# Substitutions in a nanobody against bacterial thioredoxin 1

Target, bacterial thioredoxin 1: MAMEQRYDEQQPAREDIDSLDGPVVLDFGTNWCGYCQASRGPVEEALADFPQVRHVMVEDGRGRPLGRSFGVKLWPTLVFLRDGQEVARLVRPTDPGAVRTALAGLGAGSASTD

Starting nanobody, numbered sequentially along its chain: QWQLVESGGGLVQAGGSLRLSCTASGFSISRFAMGWYRQTAGNEREWVAFIDLDGRAYYADSVKGRFTISRDNAKNTVYLQMNSLKPEDTAVYYCATEDGTRDSPPSWGQGTPVTVSS

Predicted complex (target, then binder):
């Protein structure tokens, strides 16, 4: 699956996110944000090694409760979920290695990350 | 008072070049990522280029290879070098600070108009 998506104006309900199975990365930001553009390359590079991980890009801002419910304050913020539960987050990643480490924690399902 | 002032705009023939400057007063740009945007009448502002605190530059696809963003923190100034200009580049160009927070809107300059004639 190619990563061609934009931050989606449609917001999932928090309960839909909490019920997702498997490894997911929620990516909160905006389509105009320069910091979001700076992270895109490193995040795409890392995700190429983890095709099983769903990358869900959600537009954040005023009046948008999903990002607030995760305590998002800076863009982009990546929230790493395993079966709906946050196991890690990264803010403004520019190093694909850091993103791969967080993704490996999702894909491995390792008890050492509990 | 905090202020961003763009300059260097004007009328230029297609294929030409312009260098835009954005000078800050009242604060230091060294503490901010900086961006260039452009806007045509009746449309939303369009992102053009971004430079982070480490000096890494990022560009919209429509300007890659033609435009270069740079910063000179000692002069408190951000630049946009625009080469191989096209009529489609006609717009008012704005610089902005970017902190990328949901609760802090960016600070904008007043804009400098660029017209590219064929």
């Amino acid at each position: 699956m190619a990563m061609e998506q934009r931050y989606d104006e449609q917001q999932p309900a928090r309960e839909d996110i909490d019920s997702l199975d498997g490894p997911v990365v929620l990516d909160f930001g905006t389509n105009w944000c320069g910091y979001c553009q700076a992270s895109r390359g490193p995040v795409e590079e890392a995700l190429a090694d983890f095709p099983q991980v769903r990358h869900v890009m959600v537009e954040d801002g005023r009046g948008r409760p999903l990002g607030r419910s995760f305590g998002v304050k800076l863009w982009p913020t990546l929230v790493f979920l395993r079966d709906g539960q946050e196991v890690a987050r990264l803010v403004r990643p520019t190093d694909p290695g850091a993103v791969r480490t967080a993704l490996a924690g999702l894909g491995a399902g390792s008890a050492s990350t509990d | 008072q905090w202020q961003l002032v763009e300059s260097g705009g004007g009328l230029v023939q297609a294929g030409g070049s312009l260098r835009l400057s954005c000078t800050a007063s009242g604060f230091s740009i060294s503490r901010f990522a900086m961006g260039w945007y452009r806007q045509t009448a009746g449309n939303e502002r369009e992102w053009v280029a971004f430079i982070d605190l480490d000096g890494r530059a990022y560009y919209a696809d429509s300007v890659k290879g033609r435009f270069t963003i740079s910063r000179d923190n000692a002069k408190n100034t951000v630049y946009l070098q625009m080469n191989s200009l096209k009529p489609e580049d006609t717009a008012v160009y704005y610089c902005a600070t970017e902190d990328g927070t949901r609760d802090s809107p960016p600070s904008w300059g007043q804009g400098t108009p660029v017209t590219v004639s064929s």

All structures and binding effects here are computed predictions, not experimental measurements.

1. What does Y58S, in CDR2, do to the starting nanobody? Prediction: Modelled binding is about the same, and the starting design remains the current lead. Serine rests against the target's Ala38 as tyrosine does, suggesting that this contact does not need an aromatic ring. Some CDR3 contacts disappear, including that of binder Thr101 with target Leu74, at no evident cost.

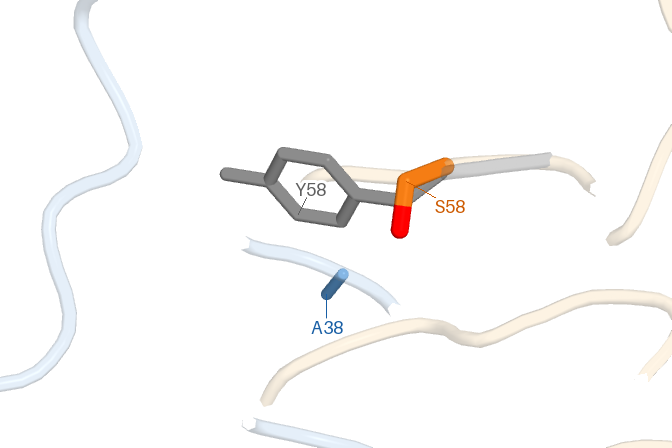
Y58S beside target Ala38, with the old side chain in gray laid onto the new pose, the new one in orange and the target in blue. The close-ups each come from a single predicted structure, whose polar contacts are dashed; the text follows the consensus of the predictions, so the two can differ.

2. How does the CDR2 substitution F50H fare? Prediction: The modelled interface is about as good as before, so Phe50 stays. Histidine keeps the phenylalanine's contacts with Gly34 and Tyr35 on a target helix and also reaches Ala38, while binder Tyr37 gains a hydrogen bond to the Gly34 backbone. A more polar ring seems to fit, but the added contacts bring no clear benefit.

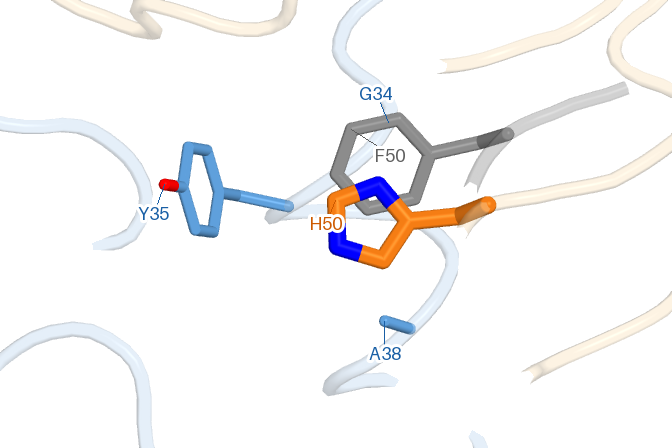
F50H with target Gly34, Tyr35 and Ala38.

3. What follows from F50N+R102E, which changes CDR2 and CDR3 together? Prediction: This is a poorer predicted binder and is set aside. No reliable pose emerges, so the new contacts are unknown. In the current lead, Phe50 lies against the target helix and Arg102 forms a salt bridge with target Asp60. Losing the ring or placing an acid near Asp60 could each hurt.

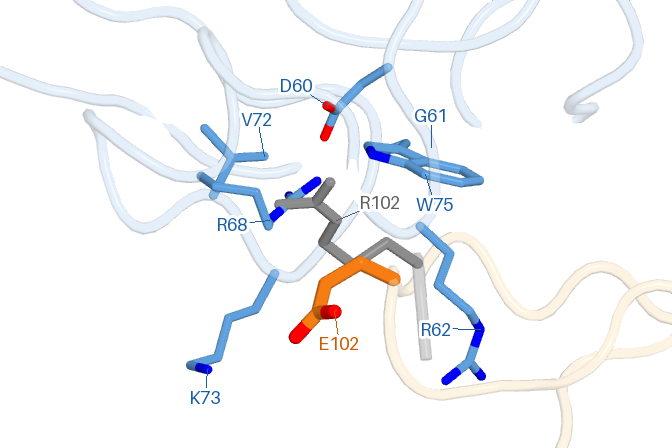
R102E with target residues including Asp60, Arg68 and Lys73.

4. What is the effect of A33F+T101I, in CDR1 and CDR3? Prediction: The pair is predicted to destabilize the complex and is dropped. Beforehand, binder Ala33 touches target Tyr35, and binder Thr101 touches target Leu74. Larger side chains might crowd either site, but the variant cannot be placed with confidence, and neither substitution can be singled out.

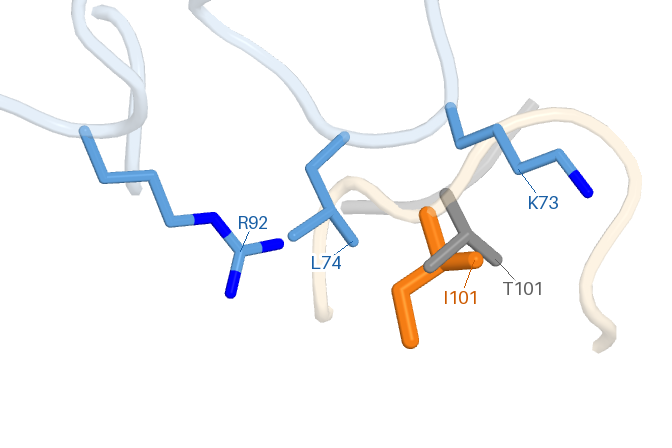
T101I near target Lys73, Leu74 and Arg92.

5. How does F50Y+R102W compare with the current lead? Prediction: It is expected to diminish binding, so the starting design stays. Tyrosine adds a hydroxyl to the ring facing target Gly34 and Tyr35, while tryptophan removes the charge paired with target Asp60. The resulting pose is too uncertain to show whether one substitution or their combination is responsible.

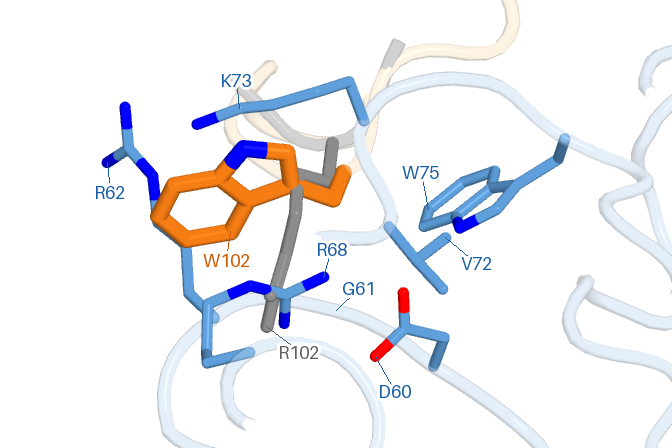
R102W with target residues including Asp60, Lys73 and Trp75.

6. What happens with G100R+T101S, at adjacent CDR3 positions? Prediction: The variant is a poorer predicted binder and is not kept. In the current lead, the Gly100 backbone hydrogen-bonds to the target's Trp75 backbone and to its Arg92, while Thr101 meets target Leu74. An arginine might crowd this close approach or repel Arg92, and serine offers less packing surface. Without a dependable pose, both ideas remain conjecture.

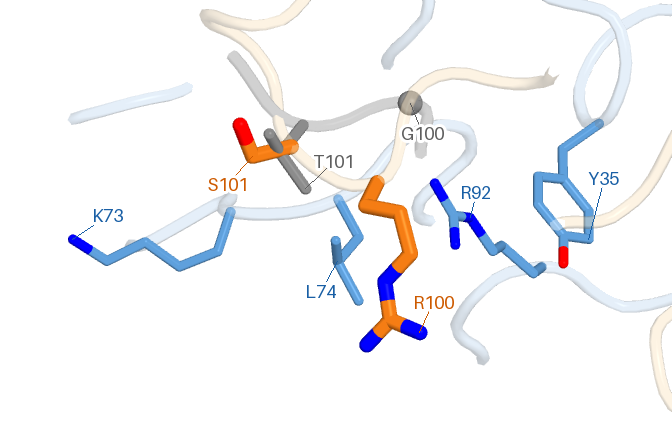
G100R+T101S with target Tyr35, Lys73, Leu74 and Arg92.

7. What comes of exchanging an acid for its amide in CDR3, with E98Q? Prediction: The modelled interface improves greatly, and this variant becomes the current lead. Gln98 keeps the hydrogen bond to the backbone of target Gly34, though its own backbone no longer bonds to target Tyr35. Binder Arg102 trades hydrogen bonds to the target backbone at Gly61 and Arg64 for one at Val72, and binder Thr101 leaves target Leu74. These shifts hardly explain so large a gain. Plausibly, a neutral amide makes the Gly34 bond without the cost of stripping water from a charge.

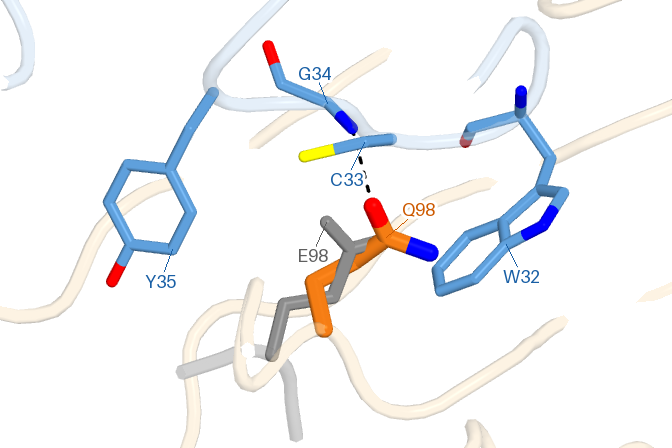
E98Q with target Trp32, Cys33, Gly34 and Tyr35.

8. With Gln98 in place, what does D103E in CDR3 do? Prediction: Computed binding is essentially unchanged, and Asp103 is retained. The aspartate only grazes target Arg62, and the longer glutamate finds no lasting partner. The length of this acidic side chain appears to matter little.

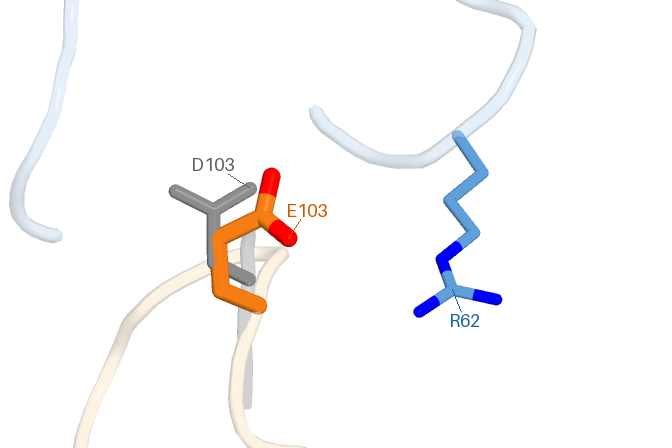
D103E beside target Arg62.

9. How does the complex respond to P106L, late in CDR3? Prediction: The modelled interface deteriorates, so Pro106 stays. Both proline and leucine lie against target Trp32. Elsewhere, binder Thr101 regains target Leu74, and binder Arg102 bonds to the target's Gly61 and Arg64 again instead of Val72. Proline's ring may hold the loop in a useful shape that leucine cannot maintain.

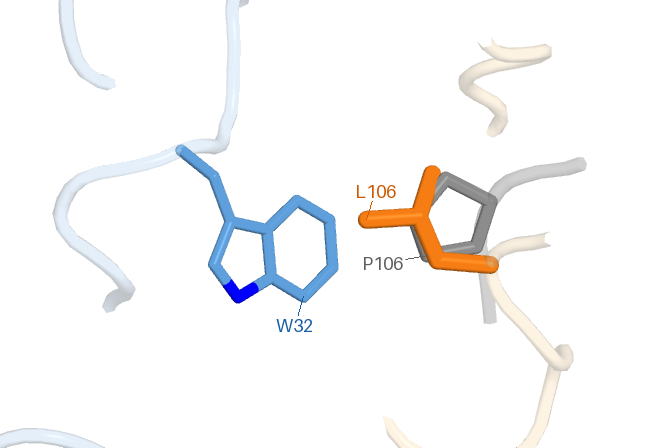
P106L beside target Trp32.

10. Does lengthening another CDR3 acid, with D99E, make a difference? Prediction: The variant is a comparable predicted binder, and the current lead stands. Either residue hydrogen-bonds to target Arg92 through its backbone, which probably explains why an extra methylene in the side chain has little effect.

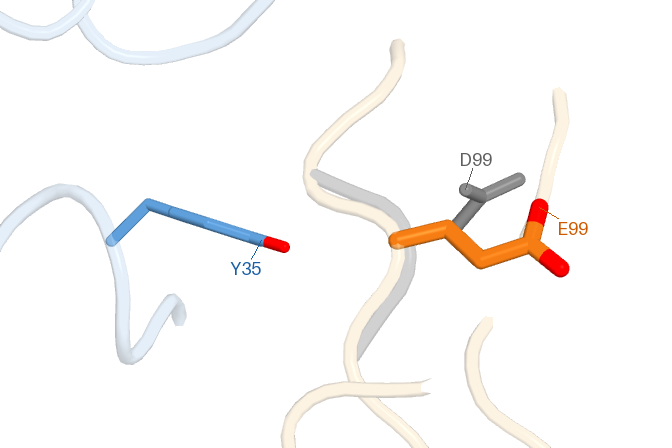
D99E near target Tyr35.

11. What does a flexible, unbranched side chain do in P106M? Prediction: It is predicted to diminish binding and is not adopted. Methionine still touches target Trp32, but contacts shift around binder Thr101 and Arg102, and framework Glu44 loses its salt bridge with target Arg6. Together with the leucine result, this suggests that proline's shape or rigidity matters beyond simple hydrophobic contact.

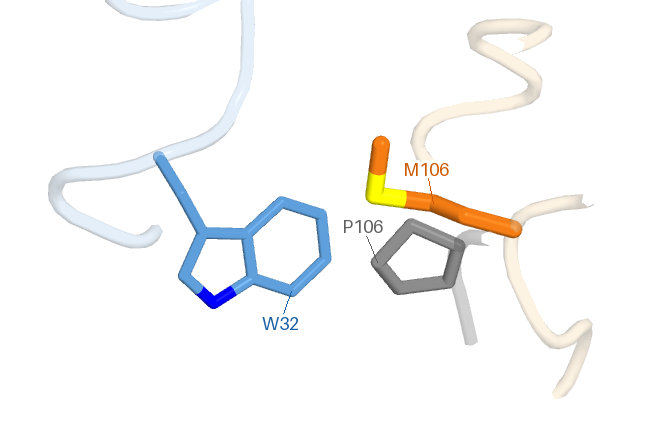
P106M beside target Trp32.

12. What results from G100D alone, in the middle of CDR3? Prediction: It is predicted to destabilize the complex, so Gly100 stays. Aspartate gains a salt bridge with target Arg92 and contact with target Leu74, but the hydrogen bonds from glycine's backbone to the target's Trp75 and Arg92 are lost. A side chain here probably keeps the two backbones from pairing, a loss that even a complementary charge does not repay.

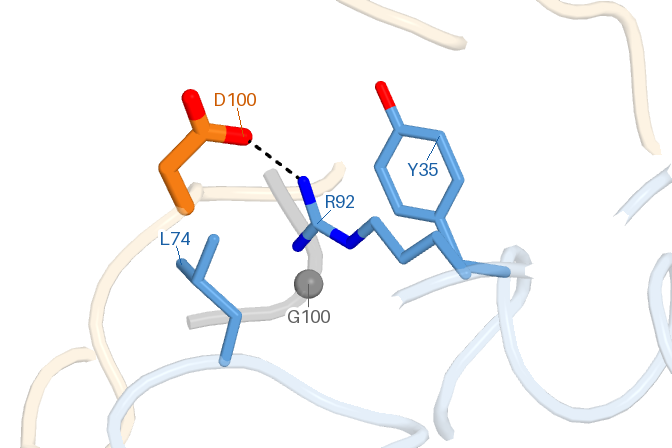
G100D with target Tyr35, Leu74 and Arg92, the old binder laid onto the new pose.

13. How does R102W fare as a single CDR3 substitution in the current lead? Prediction: It is predicted to boost binding and is carried forward with Gln98. Arginine pairs with target Asp60 and bonds to the target's Val72 backbone, but sits near the like charge of target Arg68. Tryptophan gives up those bonds, keeps contact with the target's Gly61, Arg62 and Arg68, and adds Lys73 and Trp75, pairing backbones with Lys73. Binder Thr101 also regains target Leu74. Broader packing and relief of repulsion probably outweigh the lost salt bridge. Trial 5 has both Tyr50 and Glu98 in the binder, so either could account for its different outcome.

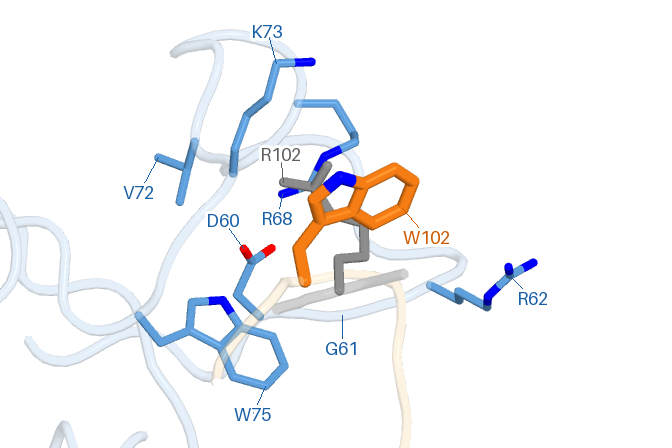
R102W among target Asp60, Gly61, Arg62, Arg68, Val72, Lys73 and Trp75.

14. What is the effect of F50M+D99P, in CDR2 and CDR3? Prediction: The pair is predicted to stabilize the complex, and both substitutions join the current lead. Met50 covers target Gly34 and Tyr35 but lacks the phenylalanine's contact with Ala38, while Pro99 preserves the backbone hydrogen bond to target Arg92. The binder's Trp47 and Tyr58 now reach target Gly34 and Thr94, respectively, and its Trp102 pairs backbones with target Arg62. Proline may stiffen the loop and methionine may let its neighbours settle, but this trial cannot divide the credit.

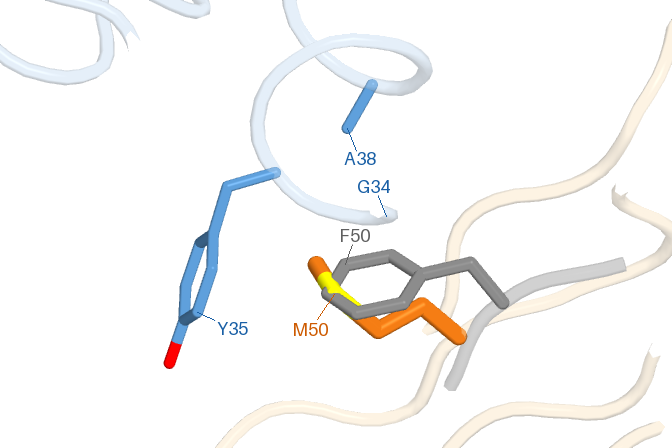
F50M with target Gly34, Tyr35 and Ala38.

15. What happens when P99E returns an acid to this CDR3 position? Prediction: The result is a poorer predicted binder, and Pro99 is kept. The backbone bond to target Arg92 survives, so the contacts do not explain the decline. Since glutamate and aspartate behave alike in trial 10, proline probably contributes to the gain in trial 14, perhaps by restricting loop motion.

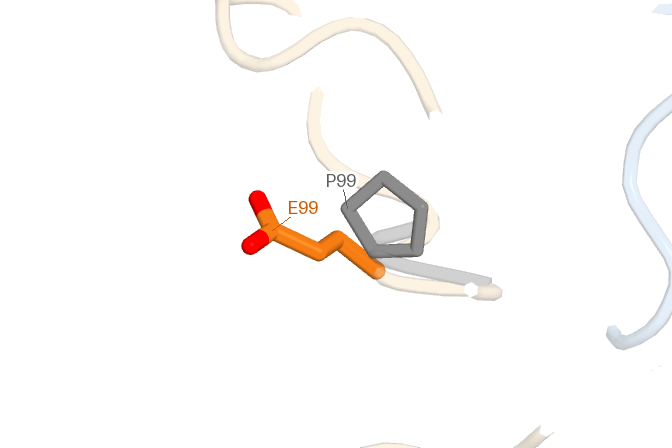
P99E, with no target residue near enough to be drawn.

16. How does Y58E+W102Y, in CDR2 and CDR3, compare? Prediction: The modelled interface deteriorates, and neither substitution is kept. Glu58 still touches target Ala38 but loses Thr94. Tyr102 retains the backbone pairing with target Arg62 and Lys73, yet no longer packs against Arg62. Each replacement seems to cover less of the target, and either could be responsible.

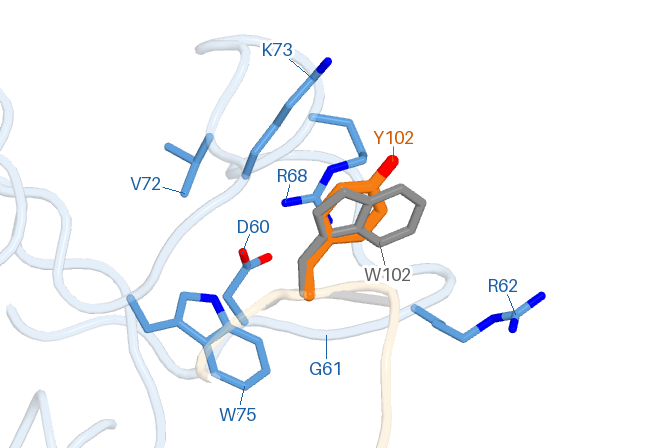
W102Y with target residues including Arg62, Arg68, Lys73 and Trp75.

17. What does a neutral, polar side chain do in W102Q? Prediction: It is expected to diminish binding, so Trp102 stays. Glutamine touches target Gly61 and Trp75 and forms hydrogen bonds with target Arg62 and Val72. However, packing against the target's Arg62, Arg68 and Lys73 is lost, as is the backbone pairing with Lys73. A broad aromatic face probably suits these long, positively charged side chains better than a small amide does.

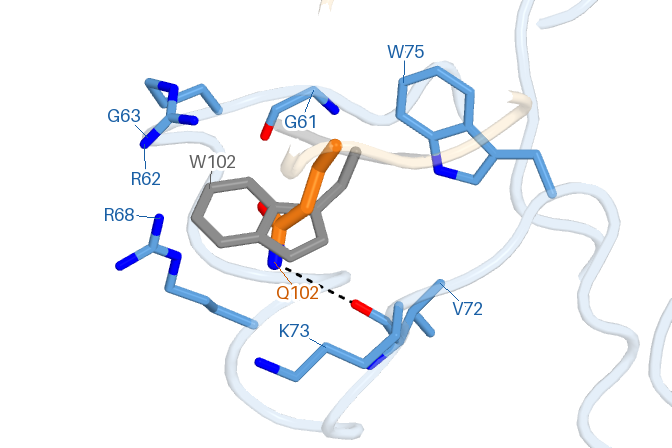
W102Q with target residues including Gly61, Arg62, Val72 and Trp75.

The best design overall comes from trial 14. It carries F50M+E98Q+D99P+R102W, has a confidently modelled interface and is a far better predicted binder than the starting nanobody.

Final sequence: QWQLVESGGGLVQAGGSLRLSCTASGFSISRFAMGWYRQTAGNEREWVAMIDLDGRAYYADSVKGRFTISRDNAKNTVYLQMNSLKPEDTAVYYCATQPGTWDSPPSWGQGTPVTVSS

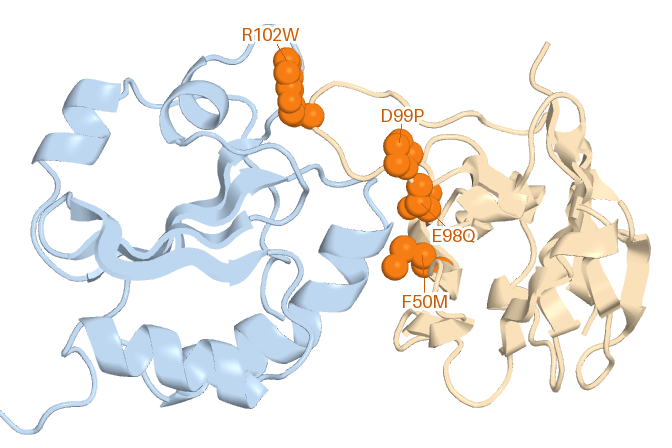
The whole final complex, with the target in pale blue, the binder in pale orange and the side chains that differ from the start as orange spheres.

For this target, the predictions favor a CDR3 that lies close enough to pair backbones with the target's loops. The clearest preference is for neutral glutamine over glutamate at binder position 98, bonding to the backbone of target Gly34. Next along the binder, they favor proline at 99 and glycine at 100, whose backbones engage target Arg92 and, for glycine, Trp75. Position 102 does best with tryptophan, spread across the target's Gly61, Arg62, Arg68, Lys73 and Trp75, and position 106 with proline against target Trp32.

Outside CDR3, the binder's Ala33, Trp47, Met50 and Tyr58 cover the target helix from Gly34 to Ala38, while framework Tyr37 and Glu44 meet target Trp32 and Arg6. CDR2 appears more tolerant, since the starting design accepts histidine at 50 or serine at 58, and methionine's own contribution is never isolated.

The predictions argue against acids at binder positions 98 and 99, a side chain at 100, a smaller polar residue at 102, and flexible hydrophobic replacements for Pro106. At the positions tried, they favor preserved backbone hydrogen bonds and broad packing over a salt bridge that comes at their expense.